Interviewer: The target is an acylphosphatase from Planctomycetota, possibly a single domain of the protein: MTPTNAELIFHGRVQGVGFRATARDHARGVGLRGWVRNEADGTVRLVAQGPSEAVDCLRGLLESSFGAKITLVEQQTAFPVEEFSGFRILRG

The starting binder is an antibody Fv, numbered sequentially along each chain: VH: EVQLQQSGAELVKAGASVKLSCPASGLSFTDSSLHWVKQRPEQGLEWIGRIFPFNGVTKFDPKFQGKATITADTSSNTAYLQLSSLTSEDTAVYYCARDSDDDIEYWGQGTTLTVSS VL: DIQMTQSSSSFSVSLGDRVTITCKATEDIENDLAWYQQKPGSAPRLLISGAKILQTGVPSRFSGSGSGKDYTLSITSLQTEDVATYYCQQSEDYPYTFGGGTKLEIK

Here is the predicted structure of the unmutated complex.
């Protein structure tokens, strides 16, 4: 069964490093919808709608792009709340 | 402090190529992307493209494919814009700029390129 | 490509005026819009990101608003240092594009 939403939380030196723009570009390239947002605690939250294979690809691309700047990734299946149009950066 | 010290003015013959440089300091060179923006005299701003120095990936306005090449050298913390087959349409000021958290915020002073016949 | 249109290329203004500069996109850009100020001989300066987020050091007389395809930059109580050309720029999709600019001139 392909999940409809996934939530990823990236820890490390992930804010102020072009992470959100890179995430948007990669997510669009693999056909995911959703958003990415800087969180007040210094993490980056990413919500992706699409096939689980595309979510895995996105995560791999981000881990390859940022390497050791990412110290932990939390991933869970999220309940569907709405259908997103495209993939966007949220700014607060 | 973030600084982008662009190379000096260039006067170049039509048909030649030129490579403009943008040494960067302040922000880690690999931590953000760098953009190039063209401004012809008394005209508006035109985005050429961006590079992510940490992996060398570029994004371009298709209008500049074949005209412009963007590269980055992480050993010298310098981005480059190469323009080929120069014509009078390439006479402009060229800005390099760096984003901070996905907004293009830090701009160099611009390099004036004049293409002569 | 998403085209950005600033319908006025220039405004004649007086000190103390409220000035409103508009910017229209050909597609919904979902507030992925920035406003820049450029004075002669200088590089552009980022004023507003995300359509309405005022940047550090930018006077509070500047504000941004709008959504979808239609966005505005407002300057209340115009000052002499606000005389410049103003550009909008979308970052929703590549290629990033700028509006044609709106020049403020003192009458």
């Amino acid at each position: 069964m392909t999940p409809t939403n996934a939530e990823l939380i990236f820890h490390g030196r992930v804010q102020g490093v072009g992470f959100r723009a890179t995430a948007r570009d990669h997510a669009r390239g693999v056909g995911l919808r959703g958003w990415v947002r800087n969180e007040a605690d210094g993490t980056v939250r990413l919500v992706a709608q699409g096939p689980s294979e595309a979510v895995d690809c996105l995560r791999g691309l981000l881990e390859s792009s940022f390497g050791a700047k990412i110290t932990l990734v939390e991933q869970q299946t999220a309940f569907p709340v709405e259908e997103f149009s495209g993939f966007r950066i949220l700014r607060g | 402090e973030v600084q982008l010290q662009q190379s000096g003015a260039e006067l170049v013959k039509a048909g030649a190529s030129v490579k403009l440089s943008c040494p960067a300091s302040g922000l880690s060179f690999t931590d953000s992307s760098l953009h190039w923006v063209k401004q012809r005299p008394e005209q508006g701003l035109e985005w050429i493209g961006r590079i992510f120095p940490f992996n060398g990936v570029t994004k371009f306005d298709p209008k500049f494919q074949g005209k412009a090449t963007i590269t980055a050298d992480t050993s010298s913390n310098t981005a480059y814009l190469q323009l080929s087959s120069l014509t009078s349409e390439d006479t402009a000021v060229y800005y390099c700029a760096r984003d901070s958290d996905d907004d293009i915020e830090y701009w160099g002073q611009g390099t004036t390129l004049t293409v002569s016949s | 490509d998403i085209q950005m249109t600033q319908s006025s290329s220039s405004f004649s203004v007086s000190l103390g005026d409220r000035v409103t500069i508009t910017c229209k996109a050909t597609e919904d850009i979902e507030n992925d819009l920035a406003w820049y100020q450029q004075k002669p001989g200088s590089a552009p300066r980022l004023l507003i990101s995300g359509a309405k987020i005022l940047q550090t050091g930018v006077p509070s007389r500047f504000s941004g608003s709008g959504s979808g395809k239609d966005y505005t930059l407002s300057i209340t109580s115009l000052q002499t240092e606000d005389v410049a050309t103003y550009y909008c720029q979308q970052s929703e999709d590549y290629p990033y594009t700028f509006g044609g600019g709106t020049k403020l001139e003192i009458k």

Where is the site?

Designer: It spans the target's helical residues from Arg20 to Arg28, plus Ser65 and Phe66, strand residues Asn38, Arg88 and Ile89, and loop residues including Arg13, Lys69 and Arg91. All structures are computed, and so is every verdict on whether binding rises, falls or holds. The starting antibody has no reliably predicted position on the target.

Interviewer: What does heavy-chain D103T do in CDR-H3?

Designer: It underperforms the starting design in silico. Threonine removes a negative charge and adds a branch near the backbone, but neither version docks convincingly, so I can't name a lost contact.

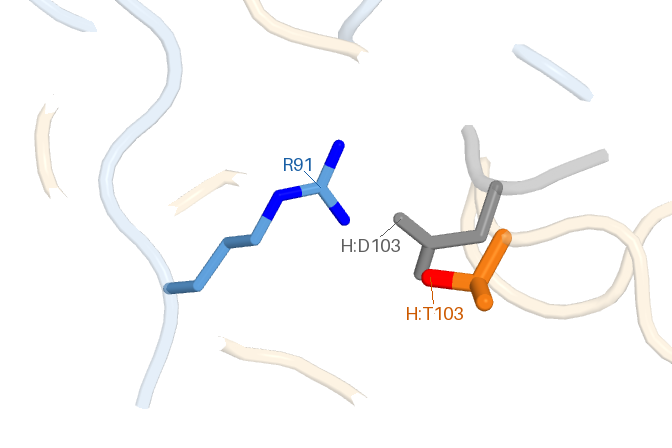
Heavy-chain D103T with target Arg91, showing the old side chain in gray, the new in orange and target residues in blue. Only one of the repeated predictions is pictured each time, with dashes for its possible hydrogen bonds; a bond that most other predictions lack is treated as absent in the text.

Interviewer: And light-chain I53S, in CDR-L2?

Designer: That is predicted to be damaging. A hydrophobic side chain becomes small and polar, and the placement stays uncertain.

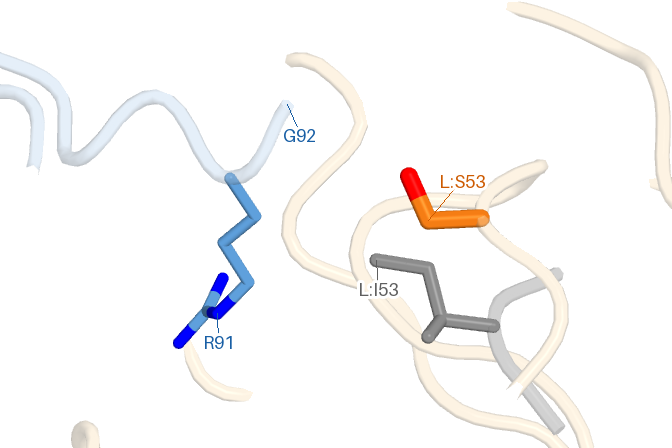
Light-chain I53S with target Arg91 and Gly92.

Interviewer: How does heavy-chain D101T fare?

Designer: It underperforms in silico. This takes another acid out of CDR-H3, which may be costly against an arginine-rich site, though there are no dependable contacts to confirm it.

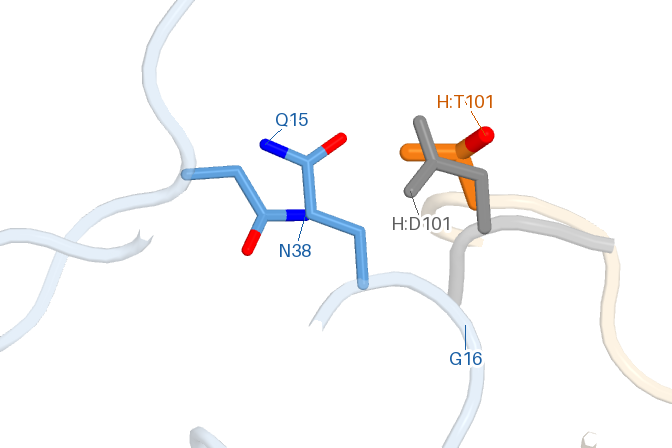
Heavy-chain D101T with target Gln15, Gly16 and Asn38, the old binder overlaid on the new pose.

Interviewer: What about its neighbor, with heavy-chain D102W?

Designer: The prediction is that it's damaging. Tryptophan can stack against arginine, but exchanging the small acid for that large ring yields no settled complex.

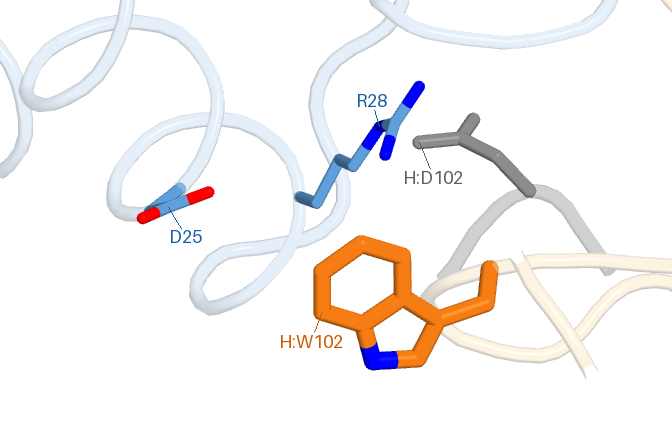
Heavy-chain D102W with target Asp25 and Arg28, the old binder overlaid on the new pose.

Interviewer: Suppose heavy-chain D103N is combined with E92L and Y96F in light-chain CDR-L3.

Designer: The mutant underperforms in silico. It sheds two acids and a hydroxyl, and without a trustworthy pose I can't apportion the blame.

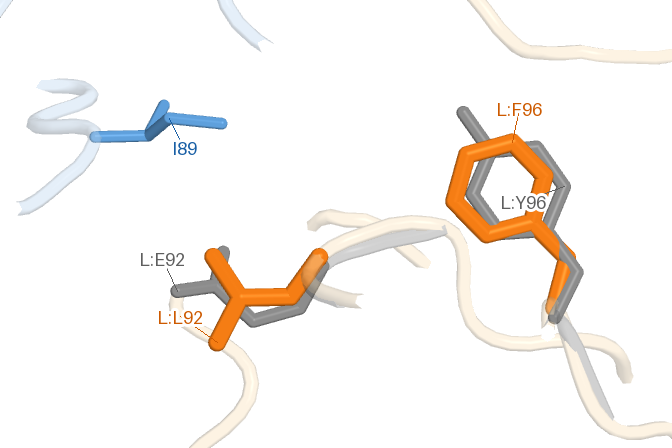
Light-chain E92L and Y96F with target Ile89, the old binder overlaid on the new pose.

Interviewer: What happens with heavy-chain D103R?

Designer: Reversing the charge is predicted to be damaging. The docking remains unresolved, but threonine and arginine both fall short here, which suggests the aspartate's charge is useful.

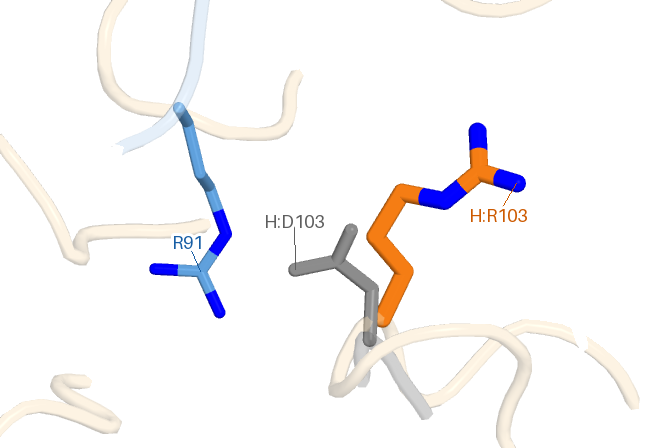
Heavy-chain D103R with target Arg91.

Interviewer: And heavy-chain D101E with light-chain E30G and E92K?

Designer: Together they underperform in silico. Heavy-chain position 101 stays acidic but lengthens, while the light chain loses one acid and has another turned positive. The uncertain pose doesn't reveal which matters.

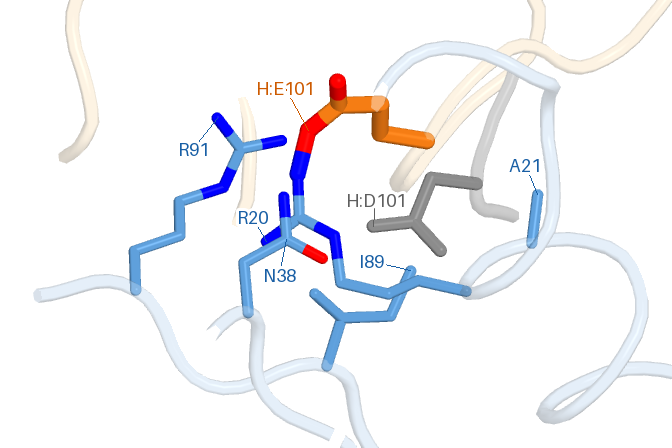
Heavy-chain D101E with target Arg20, Ala21, Asn38, Ile89 and Arg91, the old binder overlaid on the new pose.

Interviewer: How about heavy-chain D101S?

Designer: Serine is predicted to be damaging, and the antibody still doesn't settle. Since serine is unbranched, threonine's branching is unlikely to be the whole problem at this position.

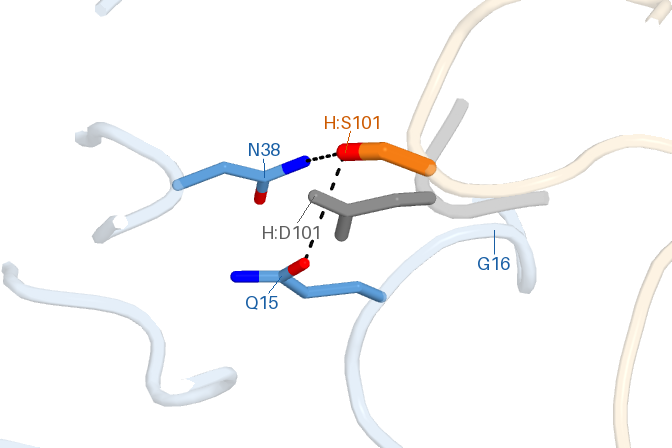
Heavy-chain D101S with target Gln15, Gly16 and Asn38, the old binder overlaid on the new pose.

Interviewer: What does light-chain E92L do alone?

Designer: It underperforms in silico. No contacts can be trusted, but replacing this acid with a hydrophobic residue appears unfavorable even without accompanying substitutions.

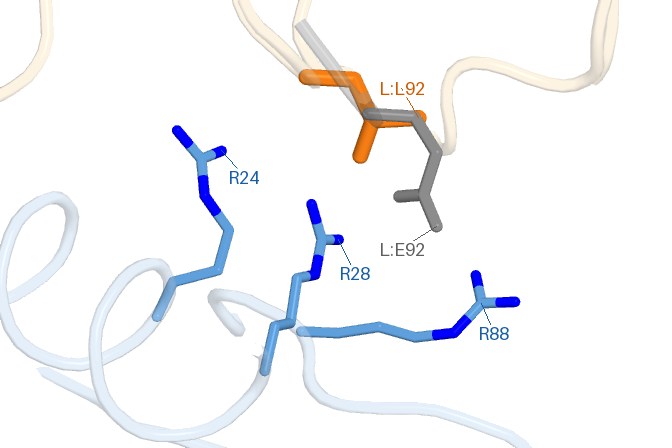
Light-chain E92L with target Arg24, Arg28 and Arg88.

Interviewer: Consider heavy-chain D31R with light-chain S49W and Y96L.

Designer: That combination is predicted to be damaging. It reverses a charge in CDR-H1, adds bulk to the light-chain framework and removes a ring from CDR-L3. With no clear binding mode, the cause stays open.

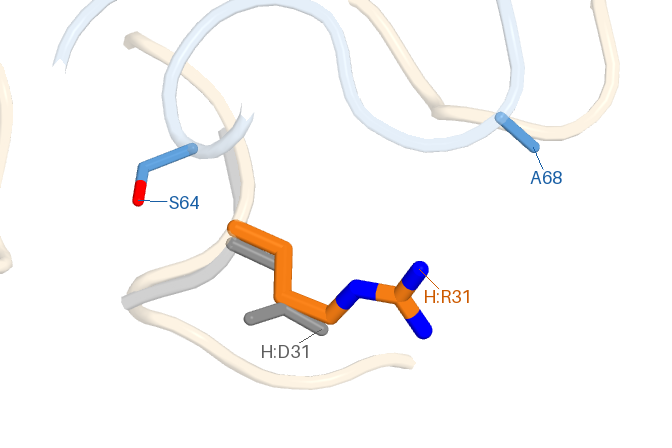
Heavy-chain D31R with target Ser64 and Ala68, the old binder overlaid on the new pose.

Interviewer: And heavy-chain D101I?

Designer: Isoleucine underperforms in silico, again without a dependable pose. Neither small polar residues nor this hydrophobic one match aspartate, so I infer that its carboxylate matters. The starting sequence remains the best design so far.

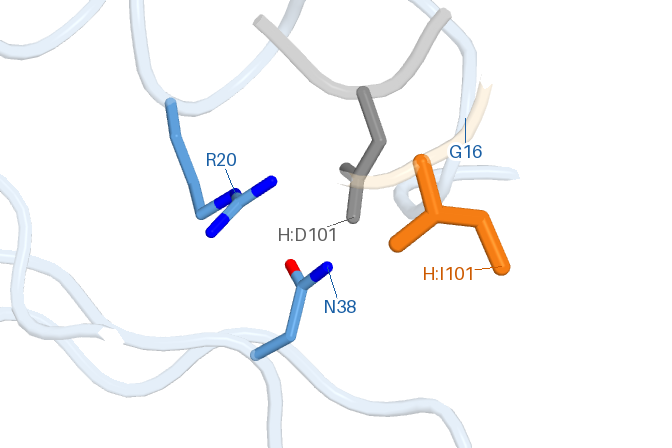
Heavy-chain D101I with target Gly16, Arg20 and Asn38.

Interviewer: What comes of light-chain E30F, in CDR-L1?

Designer: It outperforms the start in silico by a wide margin and becomes the best design so far. The antibody now takes a defined position, with light-chain Phe30 resting against target Arg88. An aromatic face can lie along an arginine's flat, charged end, which may anchor the complex. Even on this positive surface, an acid isn't always the preferred partner.

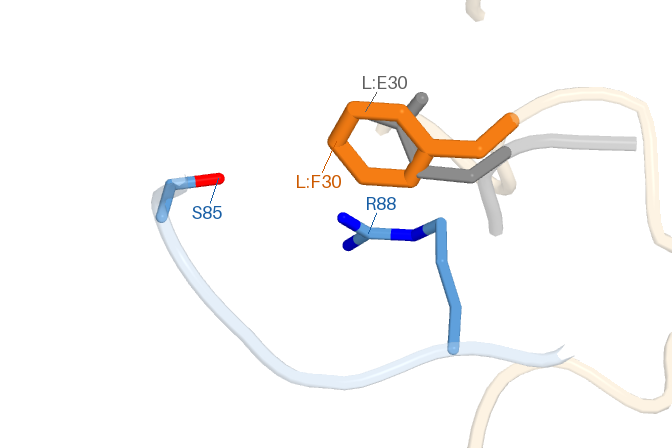
Light-chain E30F with target Ser85 and Arg88.

Interviewer: Keeping that, what about light-chain I53V, S91A and Y96W?

Designer: They are predicted to be severely damaging. In the best design so far, light-chain Ile53 grazes target Arg91, while light-chain Tyr96 and the backbone of light-chain Ser91 hydrogen-bond to target Arg24. The mutant loses its defined pose. Tryptophan lacks tyrosine's hydroxyl and is bulkier, so it could disturb the hold on Arg24, but it isn't tested alone.

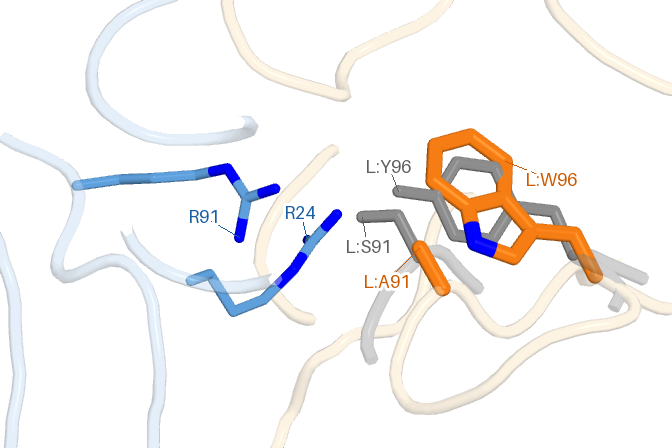
Light-chain S91A and Y96W with target Arg24 and Arg91.

Interviewer: And heavy-chain D101N and D102N with light-chain Y96F?

Designer: This mutant falls far short of the best design so far in silico. Beforehand, heavy-chain Asp101 lies against target Arg20, with a salt bridge and a backbone hydrogen bond to it, and also hydrogen-bonds to target Asn38. Heavy-chain Asp102 pairs with target Arg24 and touches Ile89. Afterwards, no reliable pose remains. The substitutions roughly preserve shape while removing charges and the light-chain Tyr96 hydroxyl, suggesting that shape alone isn't enough.

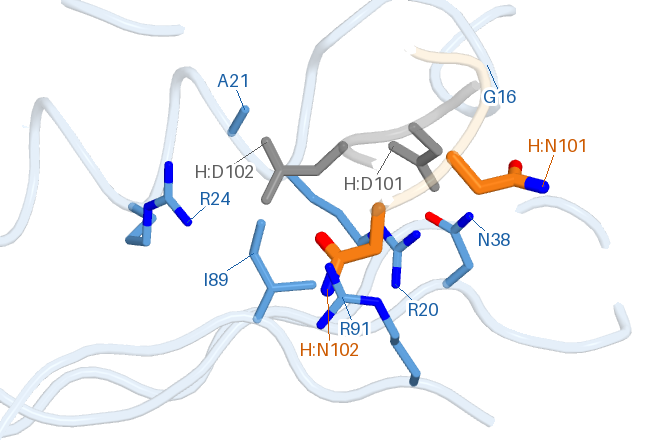
Heavy-chain D101N and D102N with target Gly16, Arg20, Ala21, Arg24, Asn38, Ile89 and Arg91, the mutant overlaid on the earlier design's pose.

Interviewer: What does light-chain F30L do?

Designer: Leucine is predicted to be highly damaging. The phenylalanine's contact with target Arg88 gives way to an unsettled complex. Since both glutamate and leucine do much worse here, the benefit probably comes from the flat aromatic ring rather than just from hydrophobicity or lost charge.

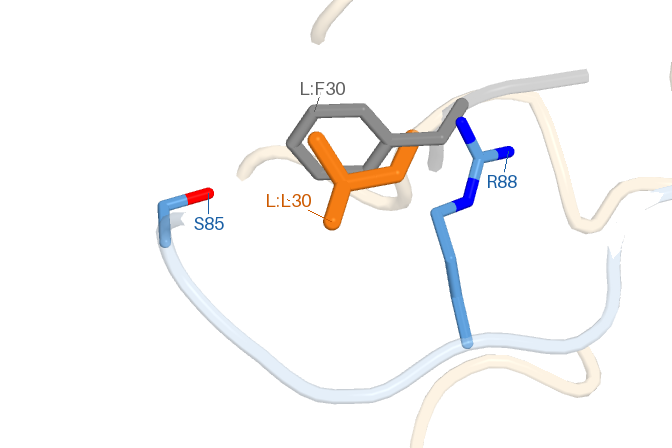
Light-chain F30L with target Ser85 and Arg88.

Interviewer: How do heavy-chain D31T and N55Y fare with light-chain S91T?

Designer: They underperform badly in silico. Heavy-chain Asp31 normally forms salt bridges with target Arg13 and Lys69, sits against Val17, and makes backbone hydrogen bonds with Val17 and Gly18. Heavy-chain Asn55, in CDR-H2, only brushes target Ser65, and light-chain Ser91 holds target Arg24 through its backbone. The mutant no longer docks convincingly. Losing the salt bridges is a plausible cause, though added bulk at the other positions could contribute.

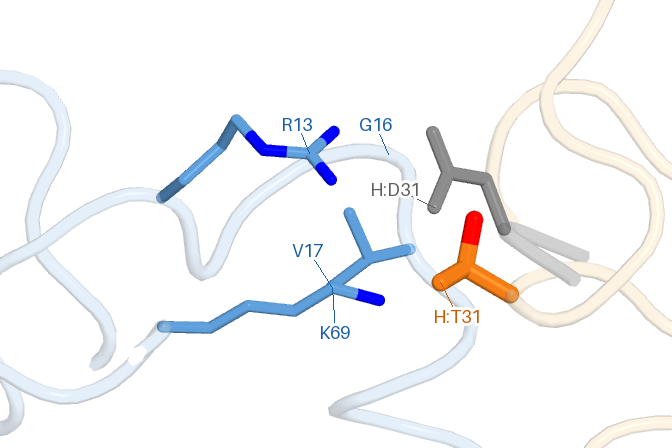
Heavy-chain D31T with target Arg13, Gly16, Val17 and Lys69, the mutant overlaid on the earlier design's pose.

Interviewer: What about heavy-chain L34M with light-chain S91D and E92D?

Designer: That set is predicted to be advantageous and is carried forward. Light-chain Asp91 keeps the backbone hydrogen bond to target Arg24 and adds a salt bridge to target Arg91. The shorter light-chain Asp92 loses glutamate's salt bridge to target Arg28, but retains the backbone bond to it and the salt bridge to Arg88. Heavy-chain position 34, in CDR-H1, has no consistent target contact either way. Elsewhere, heavy-chain Asp102 gains a hydrogen bond to the backbone of target Ala21. The new charge pair may explain the gain, but no substitution is isolated.

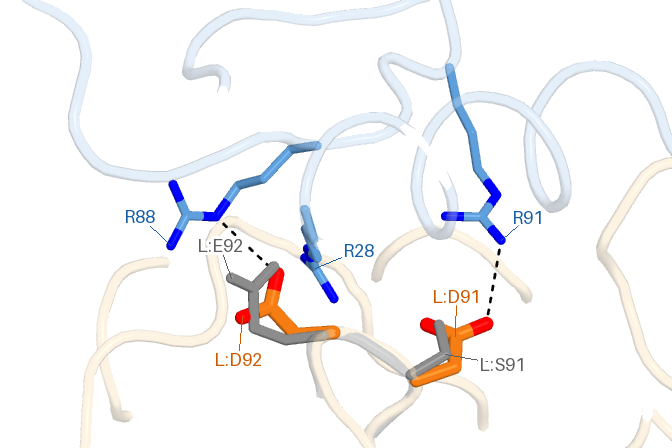
Light-chain E92D and S91D with target Arg28, Arg88 and Arg91.

Interviewer: Which design comes out best overall?

Designer: The one carrying heavy-chain L34M and light-chain E30F, S91D and E92D: VH: EVQLQQSGAELVKAGASVKLSCPASGLSFTDSSMHWVKQRPEQGLEWIGRIFPFNGVTKFDPKFQGKATITADTSSNTAYLQLSSLTSEDTAVYYCARDSDDDIEYWGQGTTLTVSS VL: DIQMTQSSSSFSVSLGDRVTITCKATEDIFNDLAWYQQKPGSAPRLLISGAKILQTGVPSRFSGSGSGKDYTLSITSLQTEDVATYYCQQDDDYPYTFGGGTKLEIK

It far outperforms the start in silico, although confidence in its modelled interface is only moderate.

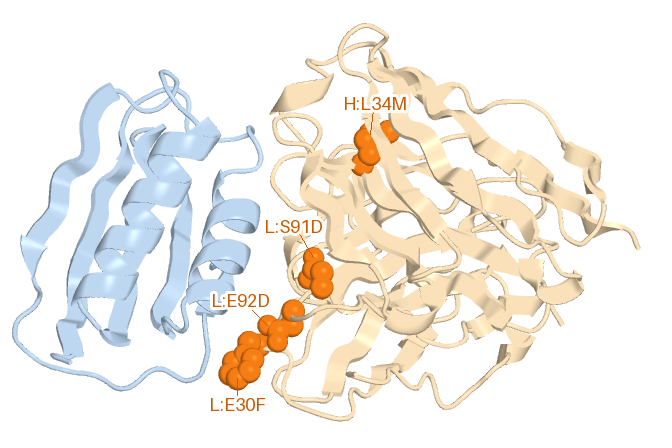
The whole final complex, with the target pale blue, the binder pale orange and side chains that differ from the start as orange spheres.

Interviewer: What does this target want from a binder?

Designer: The predictions favor short acidic side chains facing its positive charges. On the heavy chain, Asp31 meets target Arg13 and Lys69, Asp101 and Asp102 both pair with Arg20 in the final model, and Asp103 meets Arg91. On the light chain, Asp32 and Asp91 also engage target Arg91, Asp92 meets Arg88, and Asp93 meets Arg28.

They also favor well-placed rings, most clearly light-chain Phe30 against target Arg88. Light-chain Tyr94 and Tyr96 hydrogen-bond to target Arg24, and light-chain Ile53 lies against target Arg91. Heavy-chain Phe52 covers target Ala21, and heavy-chain Phe54 covers Ser65 and Phe66, though neither is varied.

The predictions argue against neutralizing or reversing the CDR-H3 acids, putting leucine at light-chain position 30 or 92, and replacing light-chain Ile53 with serine. They also lean toward keeping heavy-chain Asp31 and light-chain Tyr96, with less certainty because those are only changed in combinations.